# Side-chain chemistry at the interface of a minibinder and a LuxR family regulator

The binding site on this LuxR family transcriptional regulator from Hyphomicrobiales posed a problem of mixed chemistry. Aromatic and aliphatic side chains lay among charged and polar ones, spread over helices, strands and loops. A binder had to cover the nonpolar surface without leaving the neighbouring polar groups deprived of both water and partners.

The target sequence was: MFLLDDMPVPLVHATYRIIRDCNSAFAELFGYATDELVGQSFSRLYPQITDFIRTGKLWQSQLGGGKTYYDERIMAGSHGLQFWCRVNGRSANAGDPFADAIYCFQTMERPVAAELEMLTGRQKQILTMIAQGKTNASIALETNLSRRTVESHRARMLKATGMKNSTELVAWFSSRPARKD

The starting minibinder, of 93 residues, was: SLDDLKDERDRDIAMNIIFNAFIFNGDELAEMEDPKEVEKFMEKFFKKFDEVYDDTEENGLIKYDAEQIKEAIIELMKDKEFRKALKRFIKAL

Modelled complex:
Amino acid sequence: MFLLDDMPVPLVHATYRIIRDCNSAFAELFGYATDELVGQSFSRLYPQITDFIRTGKLWQSQLGGGKTYYDERIMAGSHGLQFWCRVNGRSANAGDPFADAIYCFQTMERPVAAELEMLTGRQKQILTMIAQGKTNASIALETNLSRRTVESHRARMLKATGMKNSTELVAWFSSRPARKD
Amino acid sequence: SLDDLKDERDRDIAMNIIFNAFIFNGDELAEMEDPKEVEKFMEKFFKKFDEVYDDTEENGLIKYDAEQIKEAIIELMKDKEFRKALKRFIKAL
Repeated sequence: MFLLDDMPVPLVHATYRIIRDCNSAFAELFGYATDELVGQSFSRLYPQITDFIRTGKLWQSQLGGGKTYYDERIMAGSHGLQFWCRVNGRSANAGDPFADAIYCFQTMERPVAAELEMLTGRQKQILTMIAQGKTNASIALETNLSRRTVESHRARMLKATGMKNSTELVAWFSSRPARKD
Repeated sequence: SLDDLKDERDRDIAMNIIFNAFIFNGDELAEMEDPKEVEKFMEKFFKKFDEVYDDTEENGLIKYDAEQIKEAIIELMKDKEFRKALKRFIKAL
């Protein structure tokens, strides 16, 4: 018989979206210890309570009758951690889908859109000019900032978005997925 | 009321129970006239959580009076205007 901690992927067992048990991989993914999660509401794993509610509605529509739930969404961990996750879920009780459910969570390599929202209006203006191919000197002139200040804004935007360099930042900004929430 | 729940974990659990009840039963709950019927419905719904609380308390992970959470939920749910407003809020999401 396999134990939950034997499983190589983050797993959680929930009753009515209250965590009954989870493996260490799940707790580590969200930045918690296991004993911090057992007995907790699933609601703490979402960026906003409205995400938790919407997911419950989606779950209702997909679960039951032996079907497997699938979703891709931003999840929230401890200390402001946010990340894209692929979520698979299953309930054995079609008439009461929340009663006994197992979920698997796996991170995705996708930038969190909320990090872009952390950018100030000035930073978004500078990002647009970088995407247009303007030099730091040109940007400094147009924004009435020093070159050093432009470089500081660029560095902060890279930190806030998790991008490694300006080329990657521009590519991400230019190709980010359209998301409807 | 939920304000009587000082622990943030308890408030999260209470909100979880309320939202789950409305996701599946919001139309029925919003239109109930008799507060005693609301109470009976919620107590029947609470039994589905008792297993979780018994397991976590047995393992020493949660040290809460589940009855305080249940009382706070029932007090709030007896208010028909609250139930109607919450149904509208959840439906709009």

At the start, the binder's first helix lay against target residues including F52, I53, Q60 and F98, while its second crossed the target's T15, Y16, I18 and R20. Each variant was compared with its parent, the best design up to that point. All structures and changes in binding were computed, and none was checked by experiment.

## E8D, N16S, F24H and E51W

In the parent, binder N16 hydrogen-bonded to target S41 and the R17 backbone, and binder F24 touched target Q60, P97 and F98. Binder E8 and E51 had no consistent partners. The predicted effect of the four edits on binding was neutral, and the parent was kept.

Binder S16 retained the bond to S41, and H24 formed one to Q60. Binder W51 spread over target T15, I18, I19 and R20, while binder V52 and D55 lost their contacts there. Gains and losses may have cancelled.

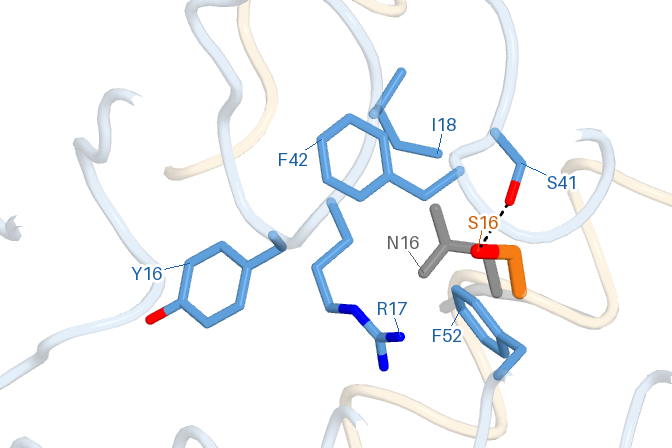
The N16S edit is shown with the old side chain in gray, the new one in orange, and target Y16, R17, I18, S41, F42 and F52 in blue. Each close-up shows one of several predicted models, with close polar atoms joined by dashes; the text counts only contacts that most of the models share.

## L61K

Binder L61, in a loop, rested against target D35 and V38. L61K yielded a binder predicted to grip the target more firmly, and it became the parent.

The lysine kept the contact with V38. A positive, well-solvated side chain plausibly suited the vicinity of acidic D35, although no salt bridge appeared in this model.

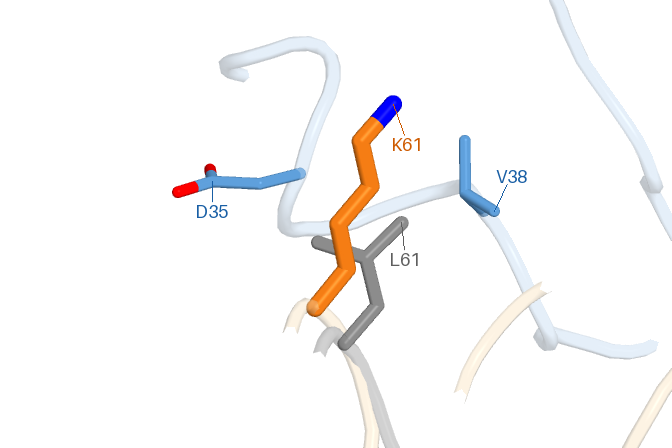
The L61K edit is shown beside target D35 and V38.

## F24I

Binder F24, in the first helix, lay against target Q60, P97 and F98. With F24I, the binder appeared in the prediction to bind far more tightly, and the edit was carried forward.

The binder settled into a different position, with I24 against target Y16 and F98. Binder I23 also reached F98, and binder V52 reached target I18. The compact, branched side chain probably fitted these aromatic residues better than another ring did.

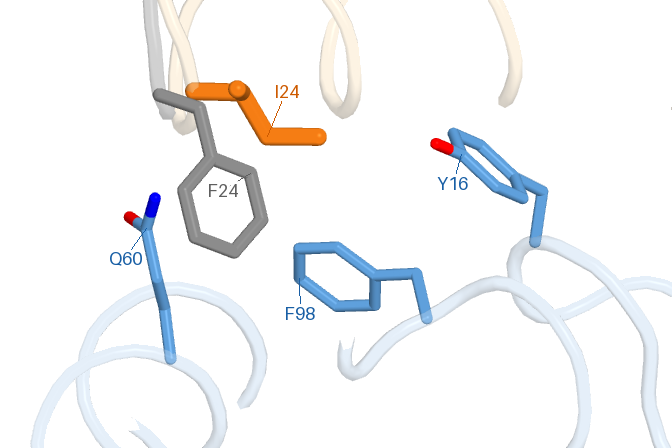
The F24I edit is shown with target Y16, Q60 and F98, the old binder superimposed on the new pose.

## N20E

Binder N20, also in the first helix, hydrogen-bonded to the backbone of target Y16. With N20E, the binder's predicted hold was essentially unchanged, and the edit was not kept.

The glutamate touched Y16 and formed a salt bridge with target R17, but gave up the backbone bond. One polar interaction seemed to have replaced another of similar value.

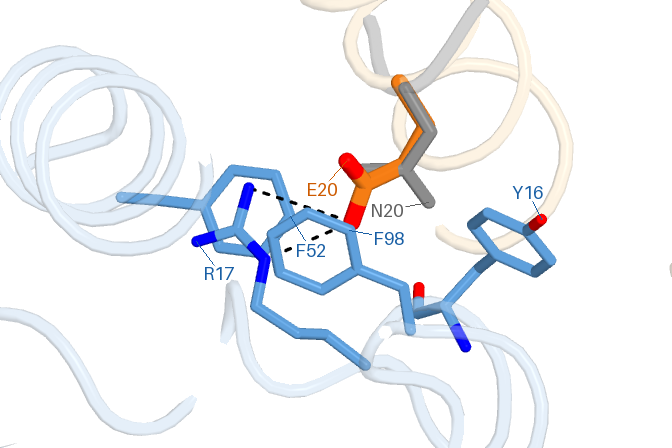
The N20E edit is shown among target Y16, R17, F52 and F98.

## R11Y

Binder R11 sat in the first helix without a regular partner on the target. The computed effect of R11Y on binding was neutral, so the parent stood.

The tyrosine grazed target R176. As the binder moved, a salt bridge from its D12 to target R44 disappeared and one from its E51 to target R20 formed, possibly in compensation.

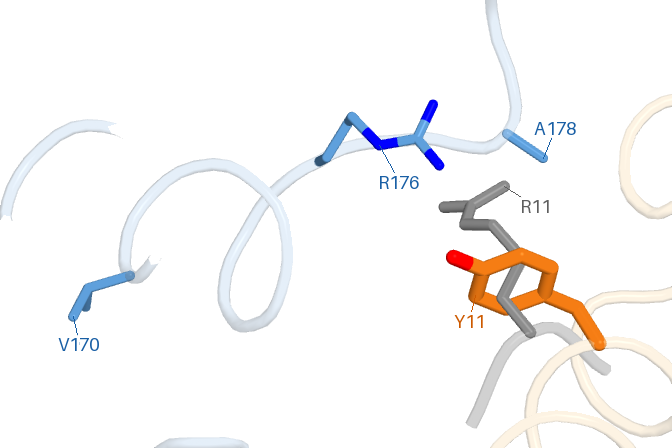
The R11Y edit is shown near target V170, R176 and A178.

## I24G

Binder I24 contacted the rings of target Y16 and F98. I24G yielded a binder expected to grip far less firmly, and isoleucine was retained.

Glycine reached neither ring, and in the altered pose binder I23 lost target F98 and binder V52 lost target I18. Removing the side chain probably uncovered a nonpolar patch, and glycine may also have destabilized the helix.

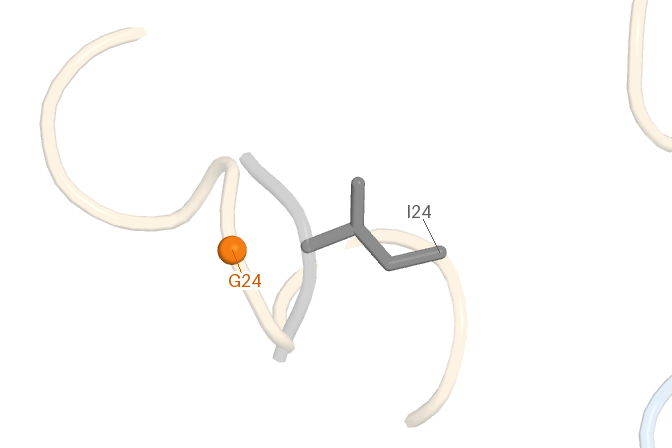
The I24G edit is shown with the old binder superimposed on the new pose and no target residue near enough to draw.

## R11G

This edit removed the side chain of binder R11, which did not consistently touch the target. With R11G, the modelled binder appeared to bind less tightly and was set aside.

Glycine likewise made no contact. The bridge from binder D12 to target R44 was lost, but that had also happened with the neutral R11Y, so the contacts did not explain the result. Glycine's low helix propensity was a plausible cause.

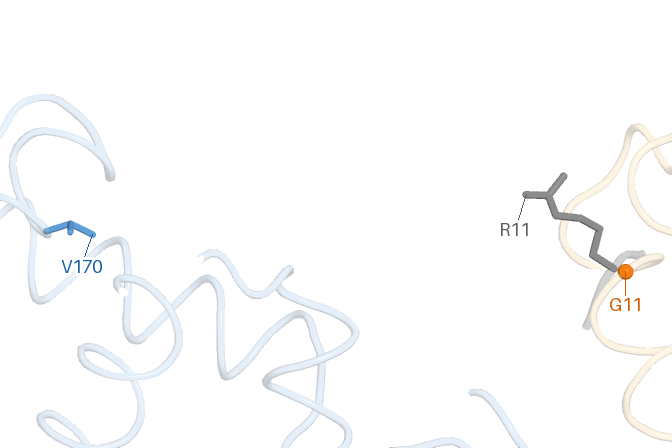
The R11G edit is shown near target V170.

## D3E

Binder D3 lay in the N-terminal loop and had no lasting contact with the target. With D3E, the predicted hold stayed about the same, and the parent was kept.

The glutamate preserved the charge and found no partner either. The bridge from binder D12 to target R44 vanished again, suggesting that it contributed little.

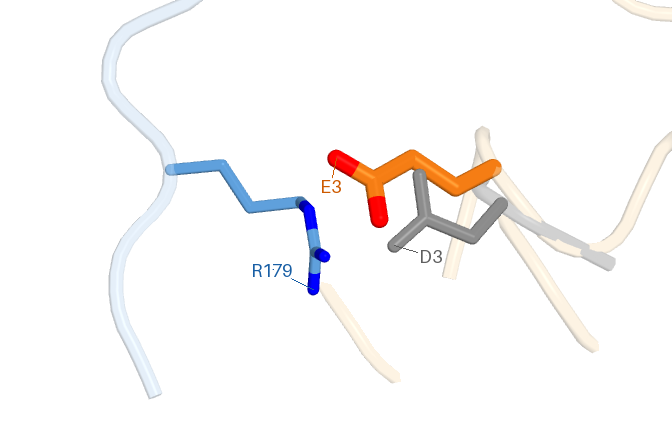
The D3E edit is shown near target R179, the old binder superimposed on the new pose.

## F45W

Binder F45, in the second helix, leaned on target Y16. The effect of F45W, judged against the parent, was a reduction in predicted binding, and the edit was dropped.

Tryptophan only brushed Y16, and the binder was displaced. Its F49 gained target Y16 and I18, but its I13 and V52 lost I18, and its K48 lost target T15. The larger ring was probably a poor fit for the available space.

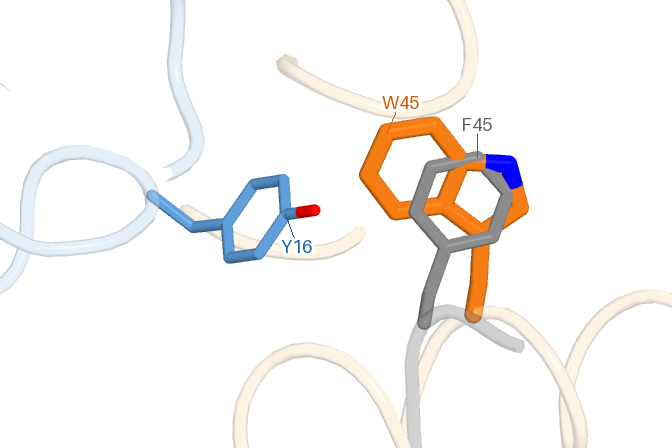
The F45W edit is shown beside target Y16, the old binder superimposed on the new pose.

## R9N, I24E, F45Y and I90V

In the parent, binder R9 touched target Q40, binder I24 met target Y16 and F98, and binder F45 also met Y16. Binder I90, in the fourth helix, touched target I53 and bonded through its backbone to target K57. The four edits yielded a binder predicted to grip much less firmly, and none was kept.

Binder N9 and V90 preserved the earlier contacts, with N9 adding a bond to the backbone of target G39, whereas Y45 lost Y16. Binder E24 still touched F98 but brought its negative charge near target D96. Repulsion was a likely contributor, though no single edit could be blamed.

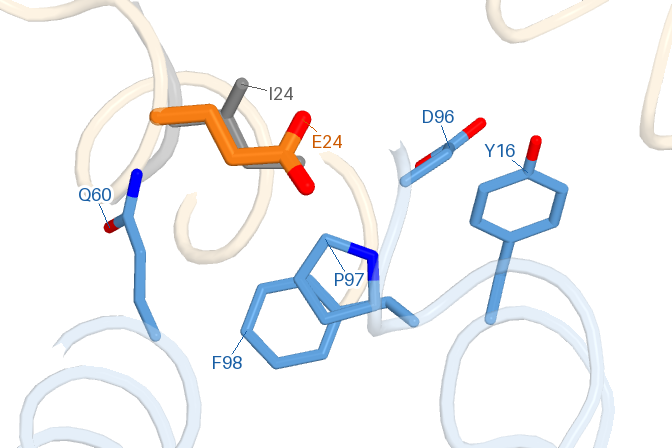
The I24E edit is shown among target Y16, Q60, D96, P97 and F98.

## V52D

Binder V52, in the second helix, nestled among target T15, I18 and R20. With V52D, the binder appeared by computation to bind far less tightly, and valine stayed.

The variant could not be placed reliably on the target, so its contacts were unknown. The cost of desolvating a carboxylate beside I18 presumably outweighed any attraction to R20.

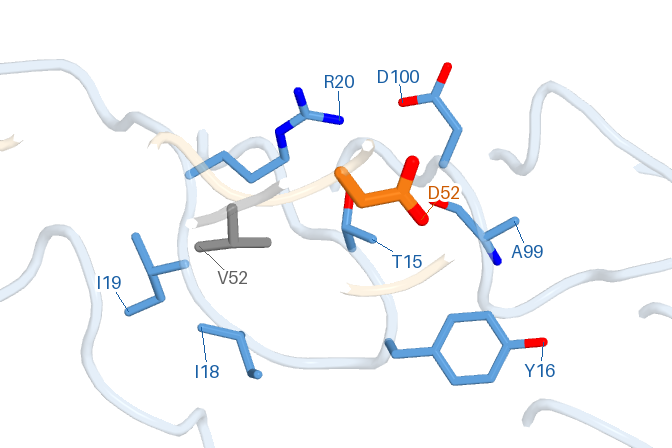
The V52D variant is superimposed on the earlier design's pose, near target residues including T15, Y16, I18 and R20.

## K48E

Binder K48, one helical turn from V52, lay along target T15 and Y16. With K48E, the predicted hold loosened sharply, and the edit was rejected.

The glutamate did not engage the target, and the binder moved, separating its V52 from target I18. The lysine had paired with target D96 in some earlier models, so charge reversal may have introduced repulsion as well as removing contact.

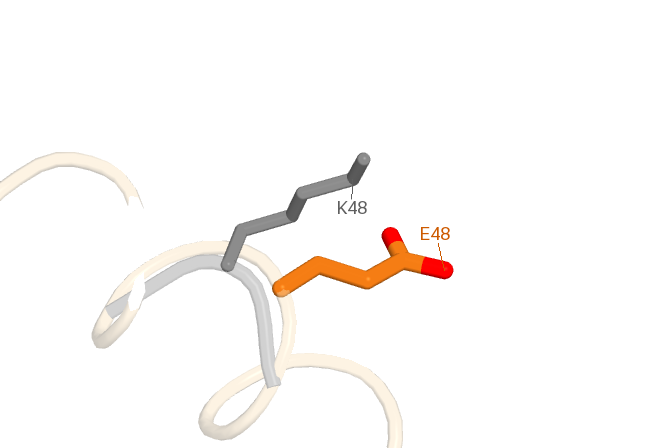
The K48E edit is shown with the old binder superimposed on the new pose and no target residue within drawing range.

## L2F, N20E, I24V and L93P

Binder L2 had no regular partner, N20 bonded to the backbone of target Y16, and binder I24 touched target Y16 and F98. The binder's terminal L93 covered target T50, I53 and R54. The combined effect of the edits was a large reduction in predicted binding, and the parent remained.

No dependable arrangement of the complex emerged. N20E alone had been neutral, which cast suspicion on the other edits, perhaps through lost nonpolar contact at binder positions 24 and 93. Their effects could not be separated.

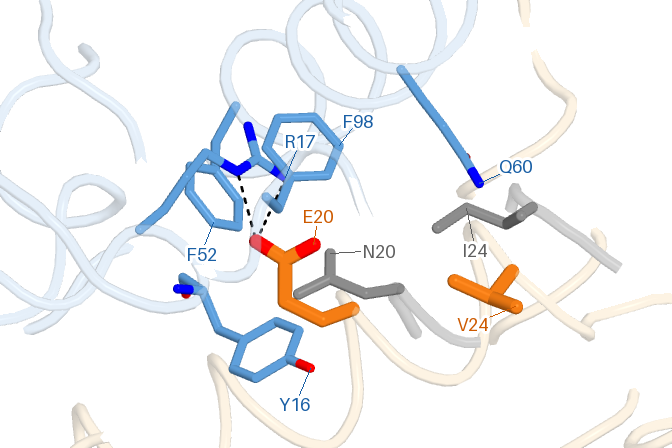
The N20E and I24V edits are shown with target Y16, R17, F52, Q60 and F98.

## I24S

This edit placed a small polar residue where binder I24 had met target Y16 and F98. I24S yielded a binder computed to grip less firmly, and it was not adopted.

Serine left both rings and only skimmed target Q60 as the binder repositioned. As with glycine, the result suggested a need for nonpolar bulk here.

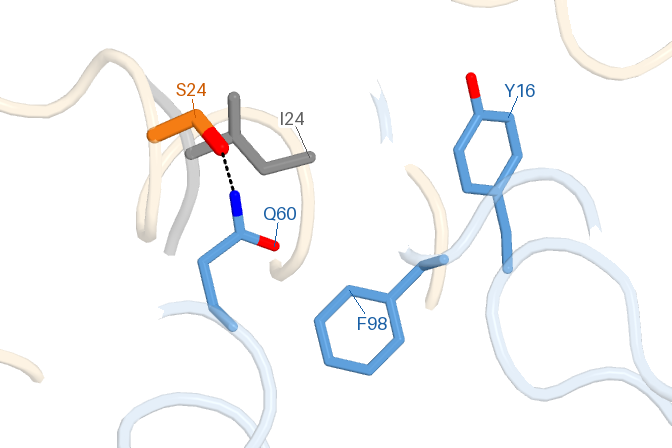
The I24S edit is shown with target Y16, Q60 and F98.

## F49Y, Y53L, E58K and D65S

Binder F49, in the second helix, made only glancing contact with target I18. Binder Y53 and E58 in that helix, and D65 in a loop, had no consistent partners. With these edits, the modelled binder appeared to bind more tightly, and it became the parent.

Binder Y49 lay against target Y16 and I18, while binder L53 lightly touched I18. In the adjusted pose, binder K48 hydrogen-bonded to Y16 and paired with target D96, and binder E51 paired with target R20. Better seating of the second helix was a reasonable explanation, but the credit belonged to the set as a whole.

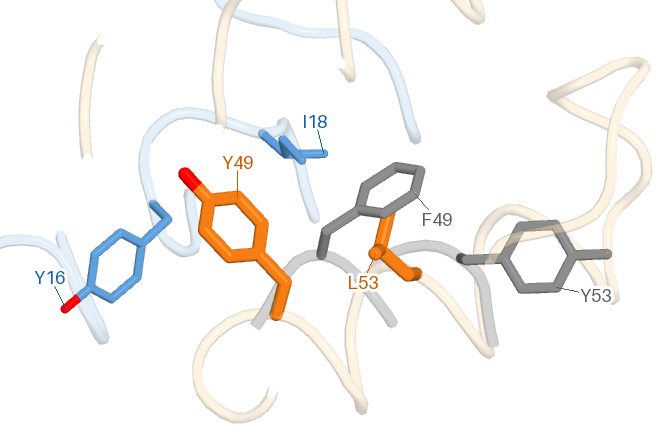
The F49Y and Y53L edits are shown beside target Y16 and I18.

## V52R

In the new parent, binder V52 still contacted target T15, I18 and R20. With V52R, the expected hold loosened greatly, and the edit was discarded.

Arginine reached the same residues but put its positive charge close to R20. The binder moved, and its I24 and F45 both lost target Y16. Together with V52D, this suggested that the site preferred a small nonpolar residue to either charge.

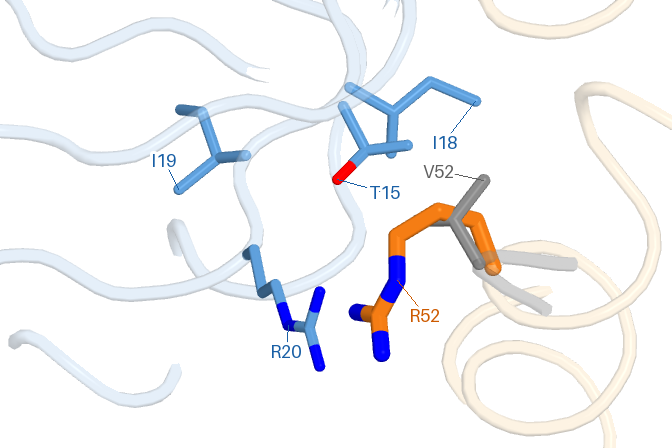
The V52R edit is shown among target T15, I18, I19 and R20.

## I23Y

Binder I23, in the first helix, fitted against target I53, G56, K57 and Q60. The predicted effect of I23Y on binding was a reduction, and the parent was kept.

Tyrosine bonded to the backbone of I53 and reached target F98. However, binder N16 lost close contact with target S41 and F52, and binder N20 lost its bond to target Y16. The bulkier ring may have eased the neighbouring helical turns away from the target.

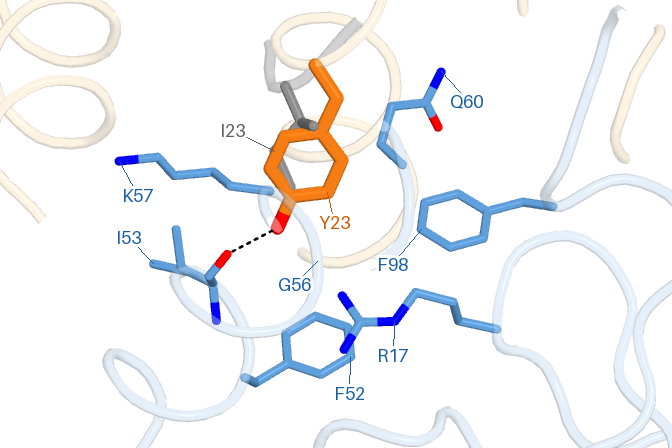
The I23Y edit is shown among target residues including I53, G56, K57, Q60 and F98.

## The design carrying F24I, F49Y, Y53L, E58K, L61K and D65S

The best design overall combined these six edits and was predicted to bind far better than the start, with a confidently modelled interface.

Its sequence was: SLDDLKDERDRDIAMNIIFNAFIINGDELAEMEDPKEVEKFMEKFFKKYDEVLDDTEKNGKIKYSAEQIKEAIIELMKDKEFRKALKRFIKAL

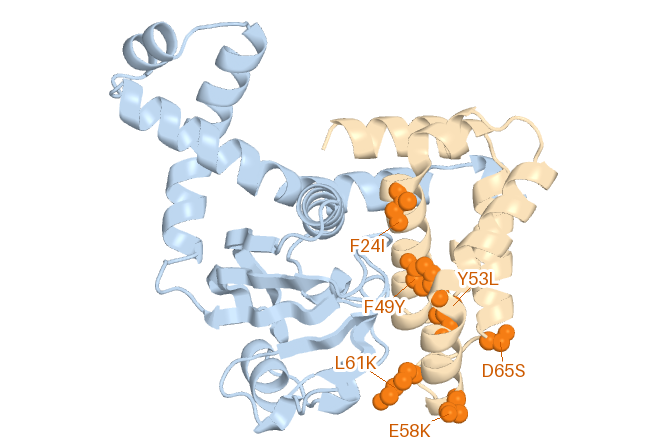
The final complex is shown with the target in pale blue, the binder in pale orange, and side chains that differ from the start as orange spheres.

The predictions favored closely fitted nonpolar side chains at the centre of the interface. On the binder, these were isoleucine at 24 against target Y16 and F98, isoleucine at 23 against the target helix around G56, phenylalanine at 45 beside target Y16, and valine at 52 over target T15, I18 and R20. Binder Y49 joined this group, although it was never tested alone. Binder F19, F82, F89 and L93 covered further surface around target I53, L169 and W172, but their individual value was not established.

Among the polar positions, the predictions favored binder lysines at 48 and 61, near target D96 and D35, while binder N16 and N20 supplied hydrogen bonds to the target backbone that seemed more replaceable. They disfavored either charge at binder position 52, an acid at 48, larger rings at 23 and 45, phenylalanine or very small residues at 24, and glycine in the first helix, even at a position that did not touch the target.